Engineer: How does a nanobody grip a surface that mixes exposed strands, greasy side chains and a run of acidic residues? That is the problem posed by our target, a PqqD family protein from Nocardiaceae.

Target sequence: MQLRSQDLAVSQLDDETVLLDLRKSSYISIKGSGVELVRLLSDNRSETDLVSALVAKFDVGEAQAATDVRQFLDGMRDRGLLDE

Starting nanobody: EVQLVESGGGLVQPGGSLRLSCAASGRTSSLYRMGWFRQAPGKGRELVASIRLSDGRTYYPDSVEGRFTISRDNAKRMVYLQMNSLRAEDTAVYYCAANEGFDGKGGDSYWGQGTQVTVSS

Modelled complex:
Amino acid sequence: MQLRSQDLAVSQLDDETVLLDLRKSSYISIKGSGVELVRLLSDNRSETDLVSALVAKFDVGEAQAATDVRQFLDGMRDRGLLDE
Amino acid sequence: EVQLVESGGGLVQPGGSLRLSCAASGRTSSLYRMGWFRQAPGKGRELVASIRLSDGRTYYPDSVEGRFTISRDNAKRMVYLQMNSLRAEDTAVYYCAANEGFDGKGGDSYWGQGTQVTVSS
């Protein structure tokens, strides 16, 4: 899965990511661990890749990282922001 | 709900200045970031300035860097865009926008109706 490549403007800030969904005119500020997840999703990634990255970068257990990744990906899917 | 109302647009000559204002009302305590977007005829909407409400951290794309300044007054629930050294390519409808931040949940966004800025000699 990866971030949608069409009709999506992305601005990477130091500690957050701003998305403009040009299809829906939605203004989205990504915060927290989602900033790293969106950075990784510039390429094709598995859910396992994303969980491992959160565990490696943040002080979080694997079970909690898996929960956070799933919730984040579900929110992204609900908005149509992923290519899978 | 959050409502956003822009003012301050108009006609200005190249090299001139304008200041846009955005008033936020309603349930504004949940807002995370506010910004200014613009849309020229036949083009997509683009971000021109944004500000994080908690600490005032700002962002500008290269096309406006050094010419536009976003600022806020949290007590008045106001955001401003000072636009200097205006050029013809800055002609657009300018929109105030706000969002609630997204971390897997939330992330609602709100838009004003827009104010026209025209830079013409």

Analyst: Every structure and binding effect here is a prediction, not an experimental finding. Numbering is sequential along each chain, with no antibody scheme.

Engineer: Take A to D at position 98 and G to K at position 101, in CDR3. The alanine grazes target Y27, the glycine target S29 and K31. True or false: this mutant is predicted to bind less tightly than the start.

Analyst: True, so the start remains our template, the best design so far. The new residues hardly engage, and binder N99 loses its hydrogen bond to target Y27's backbone. Neither mutation can be blamed alone.

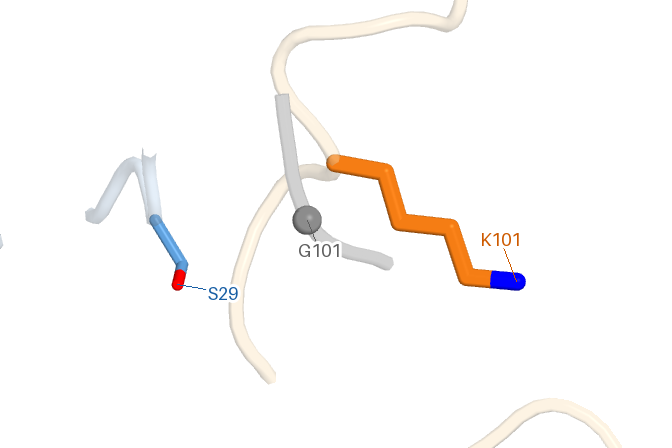
G to K at position 101 near target S29, with the old side chain gray, the new orange and target residues blue. In every panel, a dashed line is a polar contact in that particular model; the text goes by what most predictions agree on, which may be fewer bonds.

Engineer: Suppose we introduce F to M at position 102. This CDR3 ring nestles among target I28, I30, F72, G75, M76 and R79. What happens to binding?

Analyst: It is predicted to weaken. Methionine keeps the backbone hydrogen bonds but misses target F72, suggesting a flexible chain fills this pocket less well.

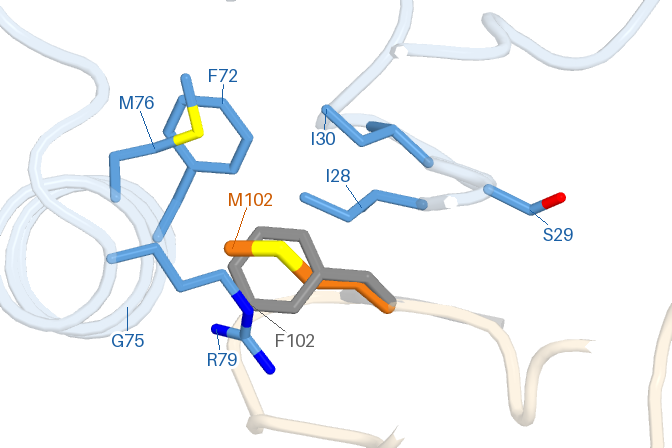
F to M at position 102 among target I28, F72, M76 and R79.

Engineer: Consider M to I at position 34, in CDR1, with G to A at position 101. The methionine skims target Y27, the glycine target S29 and K31. Is it true that binding is unaffected?

Analyst: No, predicted binding rises, and this becomes the template. Both positions still make only glancing contact, while binder S50 gains a hydrogen bond to target Y27. Either mutation might help by settling a loop.

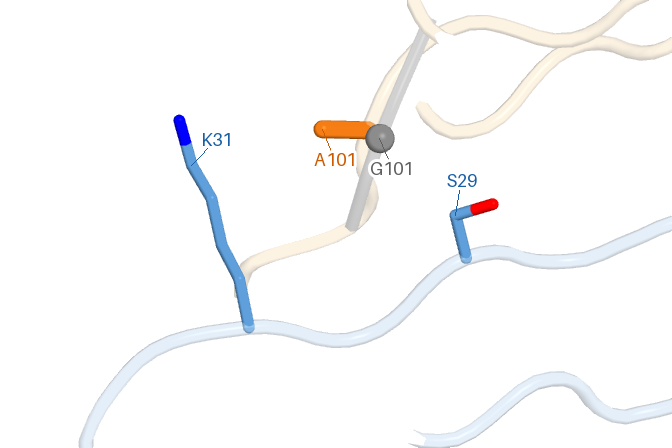
G to A at position 101 near target S29 and K31.

Engineer: Y to H at position 32 replaces a CDR1 ring that hydrogen-bonds to target E16 and leans on target S29 and K31. True or false: predicted binding is weaker.

Analyst: False; it is modelled as tighter, and the template takes the histidine. It keeps the E16 bond and leaves S29 and K31, so a compact polar ring may fit more comfortably.

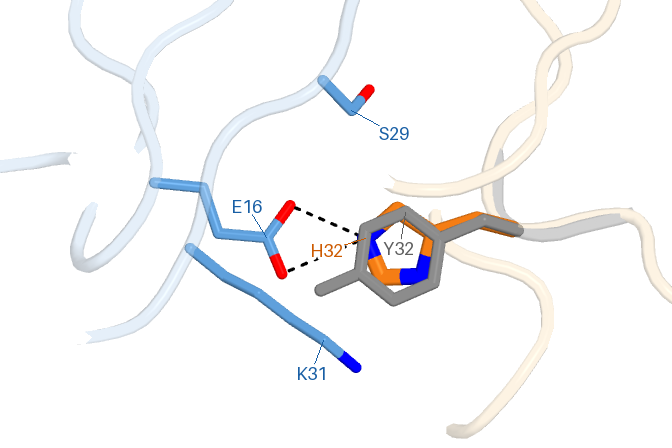
Y to H at position 32 with target E16, S29 and K31.

Engineer: Suppose we introduce R to Q at position 57, in CDR2, and N to I at position 99, in CDR3. The arginine forms a salt bridge with target D14; the asparagine hydrogen-bonds to target S29 and Y27's backbone. What happens?

Analyst: Predicted binding weakens greatly. Glutamine offers D14 only a neutral hydrogen bond, and isoleucine rests against the strand with no polar group. Either loss could be costly.

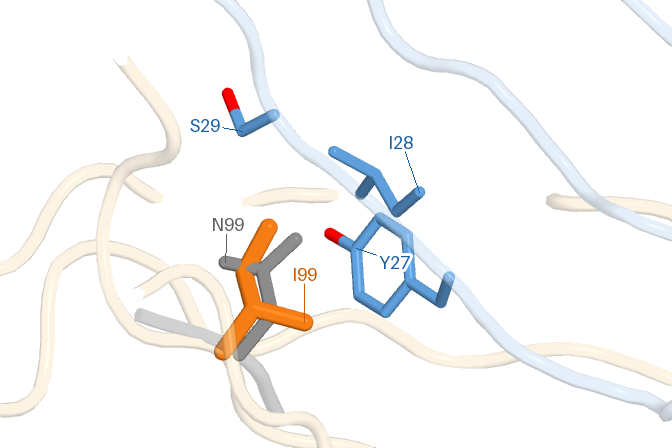
N to I at position 99 beside target Y27, I28 and S29.

Engineer: Take R to M at position 33, in CDR1, with A to R at position 98. Binder R33 touches target L13 and pairs with target E16, while the alanine brushes target Y27. Is binding unaffected?

Analyst: No, it is expected to drop. Methionine touches target L13, E16 and V18, and the new arginine scarcely reaches Y27. The missing salt bridge is a plausible cause, though it isn't isolated.

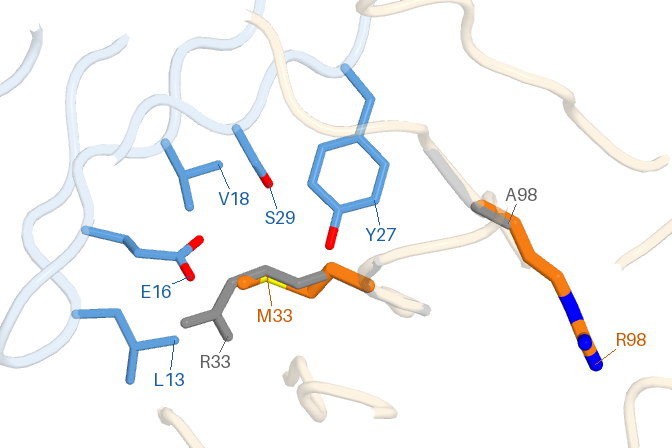
R to M at position 33 and A to R at position 98, with target L13, E16, V18 and Y27.

Engineer: G to I at position 35 alters a CDR1 residue just within reach of target Y27. True or false: this mutant is modelled to bind less tightly.

Analyst: False; predicted binding is tighter, making this the template. Isoleucine contacts target V18 and Y27, probably filling a hydrophobic gap, and the binder backbone at 97 to 99 gains hydrogen bonds to Y27.

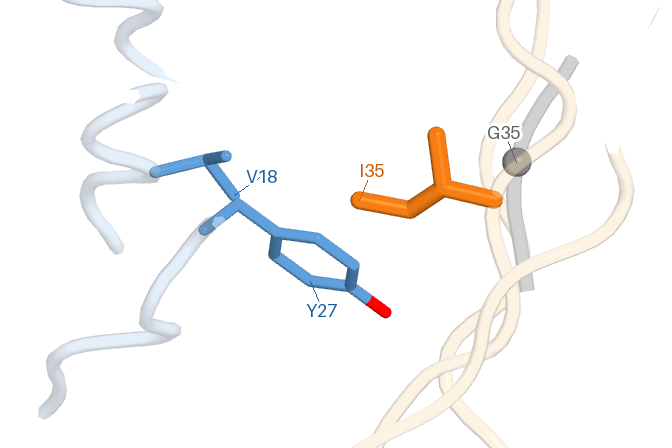
G to I at position 35 with target V18 and Y27.

Engineer: Suppose CDR3 receives E to Q at position 100 and D to N at position 108. The glutamate grazes target S29; the aspartate forms a salt bridge with target R79. What follows?

Analyst: Binding is predicted to weaken. Glutamine has no lasting contact, and asparagine only brushes R79. Losing that charge pair may matter, though binder N99 also loses hydrogen bonds to target Y27.

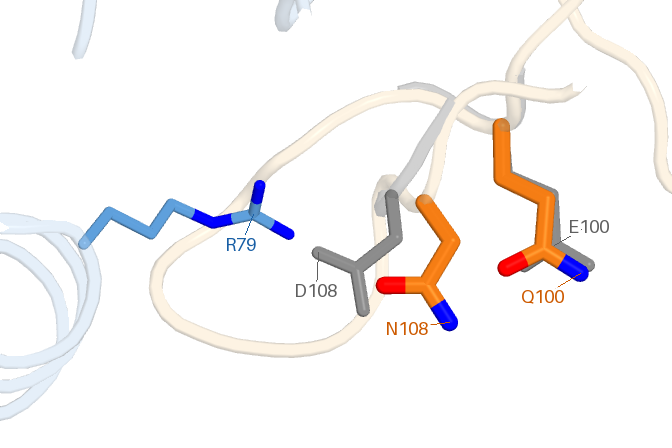
D to N at position 108 and E to Q at position 100, with target R79.

Engineer: Binder S109, in CDR3, lies against target Y27 and hydrogen-bonds to its backbone. Is it true that S to E at position 109 leaves binding unaffected?

Analyst: Yes, essentially unaffected in the prediction, so the template keeps serine. Glutamate preserves that bond and adds another to target S26, perhaps offset by bonds to Y27 lost elsewhere.

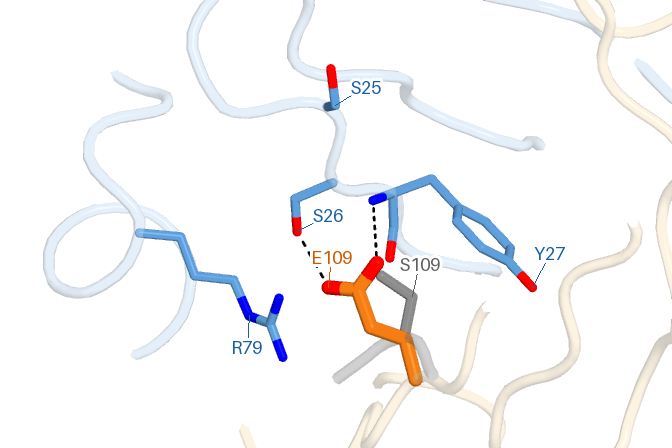
S to E at position 109 with target S25, S26, Y27 and R79.

Engineer: L to I at position 31 changes a CDR1 residue with no persistent target contact. True or false: predicted binding is weaker.

Analyst: True. Isoleucine makes no lasting contact either, and the contacts don't explain the decline.

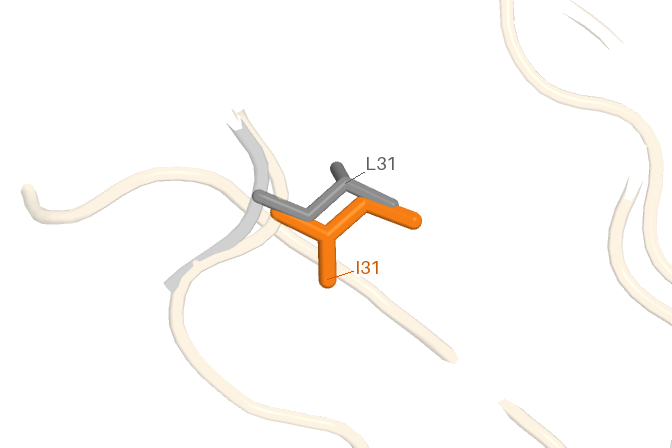
L to I at position 31, with no target residue close enough to draw.

Engineer: Suppose we introduce S to Y at position 109, where serine bonds to target Y27's backbone. What happens?

Analyst: Modelled binding weakens. Tyrosine lies against target S26 and Y27 but gives up that bond. Serine and glutamate both make it, so it probably matters more than added bulk.

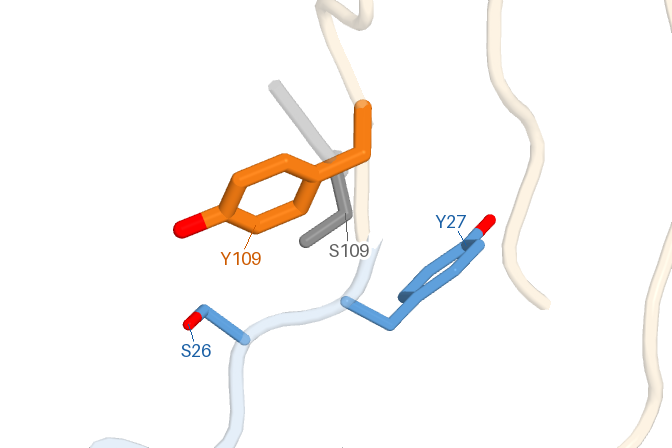
S to Y at position 109 beside target S26 and Y27.

Engineer: Is it true that F to W at position 102, in the pocket lined by target I28, F72, G75, M76 and R79, leaves binding unaffected?

Analyst: No, predicted binding drops, although tryptophan keeps those contacts and adds target I30. Since methionine also fares worse, the pocket seems to prefer phenylalanine's size and shape.

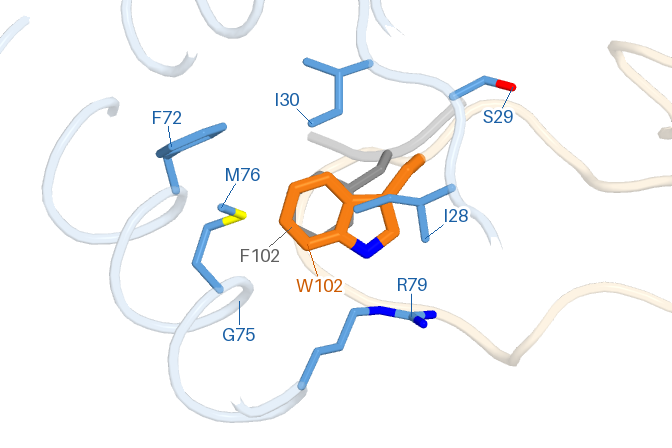
F to W at position 102 among target I28, I30, F72, M76 and R79.

Engineer: D to W at position 108 replaces the salt-bridge partner of target R79. True or false: this mutant is expected to bind less tightly.

Analyst: True, by a wide margin. Tryptophan rests against R79 but cannot balance its charge, which supports the value of an acid here.

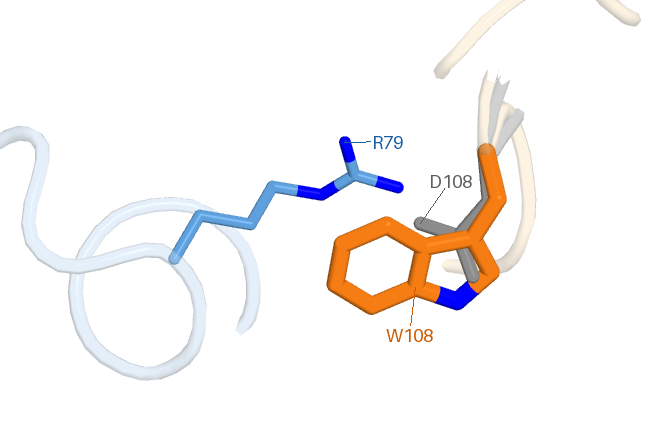
D to W at position 108 beside target R79.

Engineer: Suppose CDR3 receives D to Y at position 103 and G to Y at position 106. Their backbones hydrogen-bond to target Q71 and R79, respectively. What happens?

Analyst: Predicted binding falls sharply. Neither tyrosine holds any stable contact. One or both rings may distort the turn that presents those backbone groups.

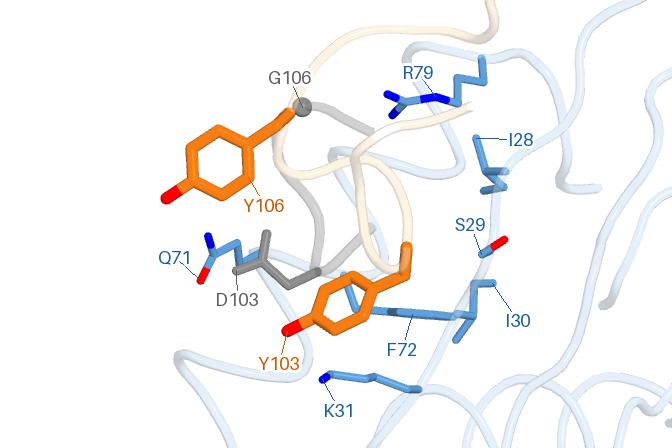
G to Y at position 106 and D to Y at position 103, with target K31, Q71, F72 and R79.

Engineer: Binder H32 hydrogen-bonds to target E16. Is it true that H to W at position 32 leaves binding unaffected?

Analyst: No, computed binding drops. Tryptophan keeps the bond and presses against target E16 and K31. Tyrosine also trails histidine, so larger rings appear less suitable despite touching more.

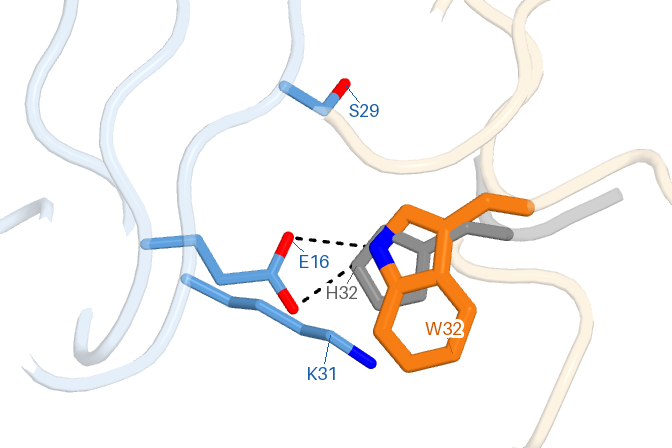
H to W at position 32 with target E16, S29 and K31.

Engineer: Take E to Q at position 100 with G to T at position 104, in CDR3. The glutamate skims target S29, the glycine target Q71, F72, G75 and R79. True or false: predicted binding is weaker.

Analyst: True, far weaker in the model. Glutamine has no stable contact and threonine meets Q71, while binder G106 and D108 lose their bonds to target R79. Threonine may push the loop off the helix, but its effect isn't isolated.

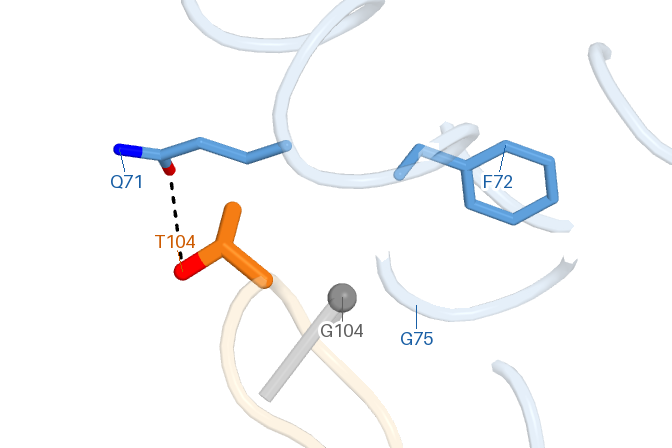
G to T at position 104 near target Q71, F72 and G75.

Engineer: Which design comes out best overall?

Analyst: The one combining Y to H at position 32, M to I at position 34, G to I at position 35 and G to A at position 101. It is predicted to bind far better than the start, with a confidently modelled interface.

Final sequence: EVQLVESGGGLVQPGGSLRLSCAASGRTSSLHRIIWFRQAPGKGRELVASIRLSDGRTYYPDSVEGRFTISRDNAKRMVYLQMNSLRAEDTAVYYCAANEAFDGKGGDSYWGQGTQVTVSS

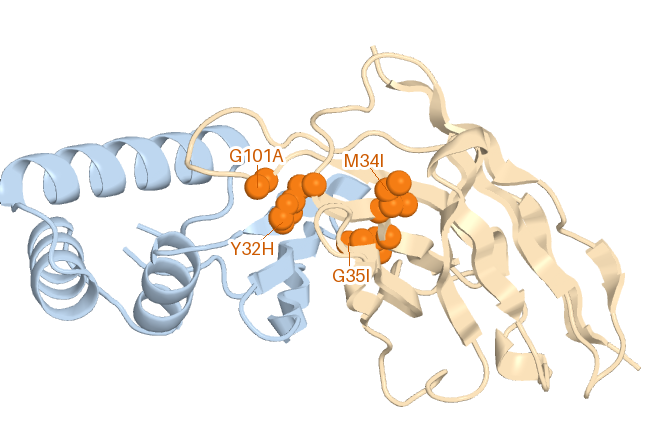
The final complex, with the target pale blue, the binder pale orange and side chains that differ from the start as orange spheres.

Engineer: So what does this target want from a binder?

Analyst: The predictions favor hydrophobic cover for target V18, L20 and Y27, supplied by binder I35 and framework residues F37 and W111, plus phenylalanine at 102 in the pocket between strand and helix. Along the strand, they favor hydrogen-bonding side chains such as binder N99 and S109, with glutamate tolerated at 109.

They also favor complementary charges: binder R33, R52 and R57 facing target D14, D15 and E16, and binder D108 facing target R79. A compact histidine suits position 32. They argue against larger rings at 32 and 102, against trading salt bridges or backbone bonds for greasy contact and, less certainly because those mutations come paired, against added bulk at 103, 104 and 106 in the CDR3 turn.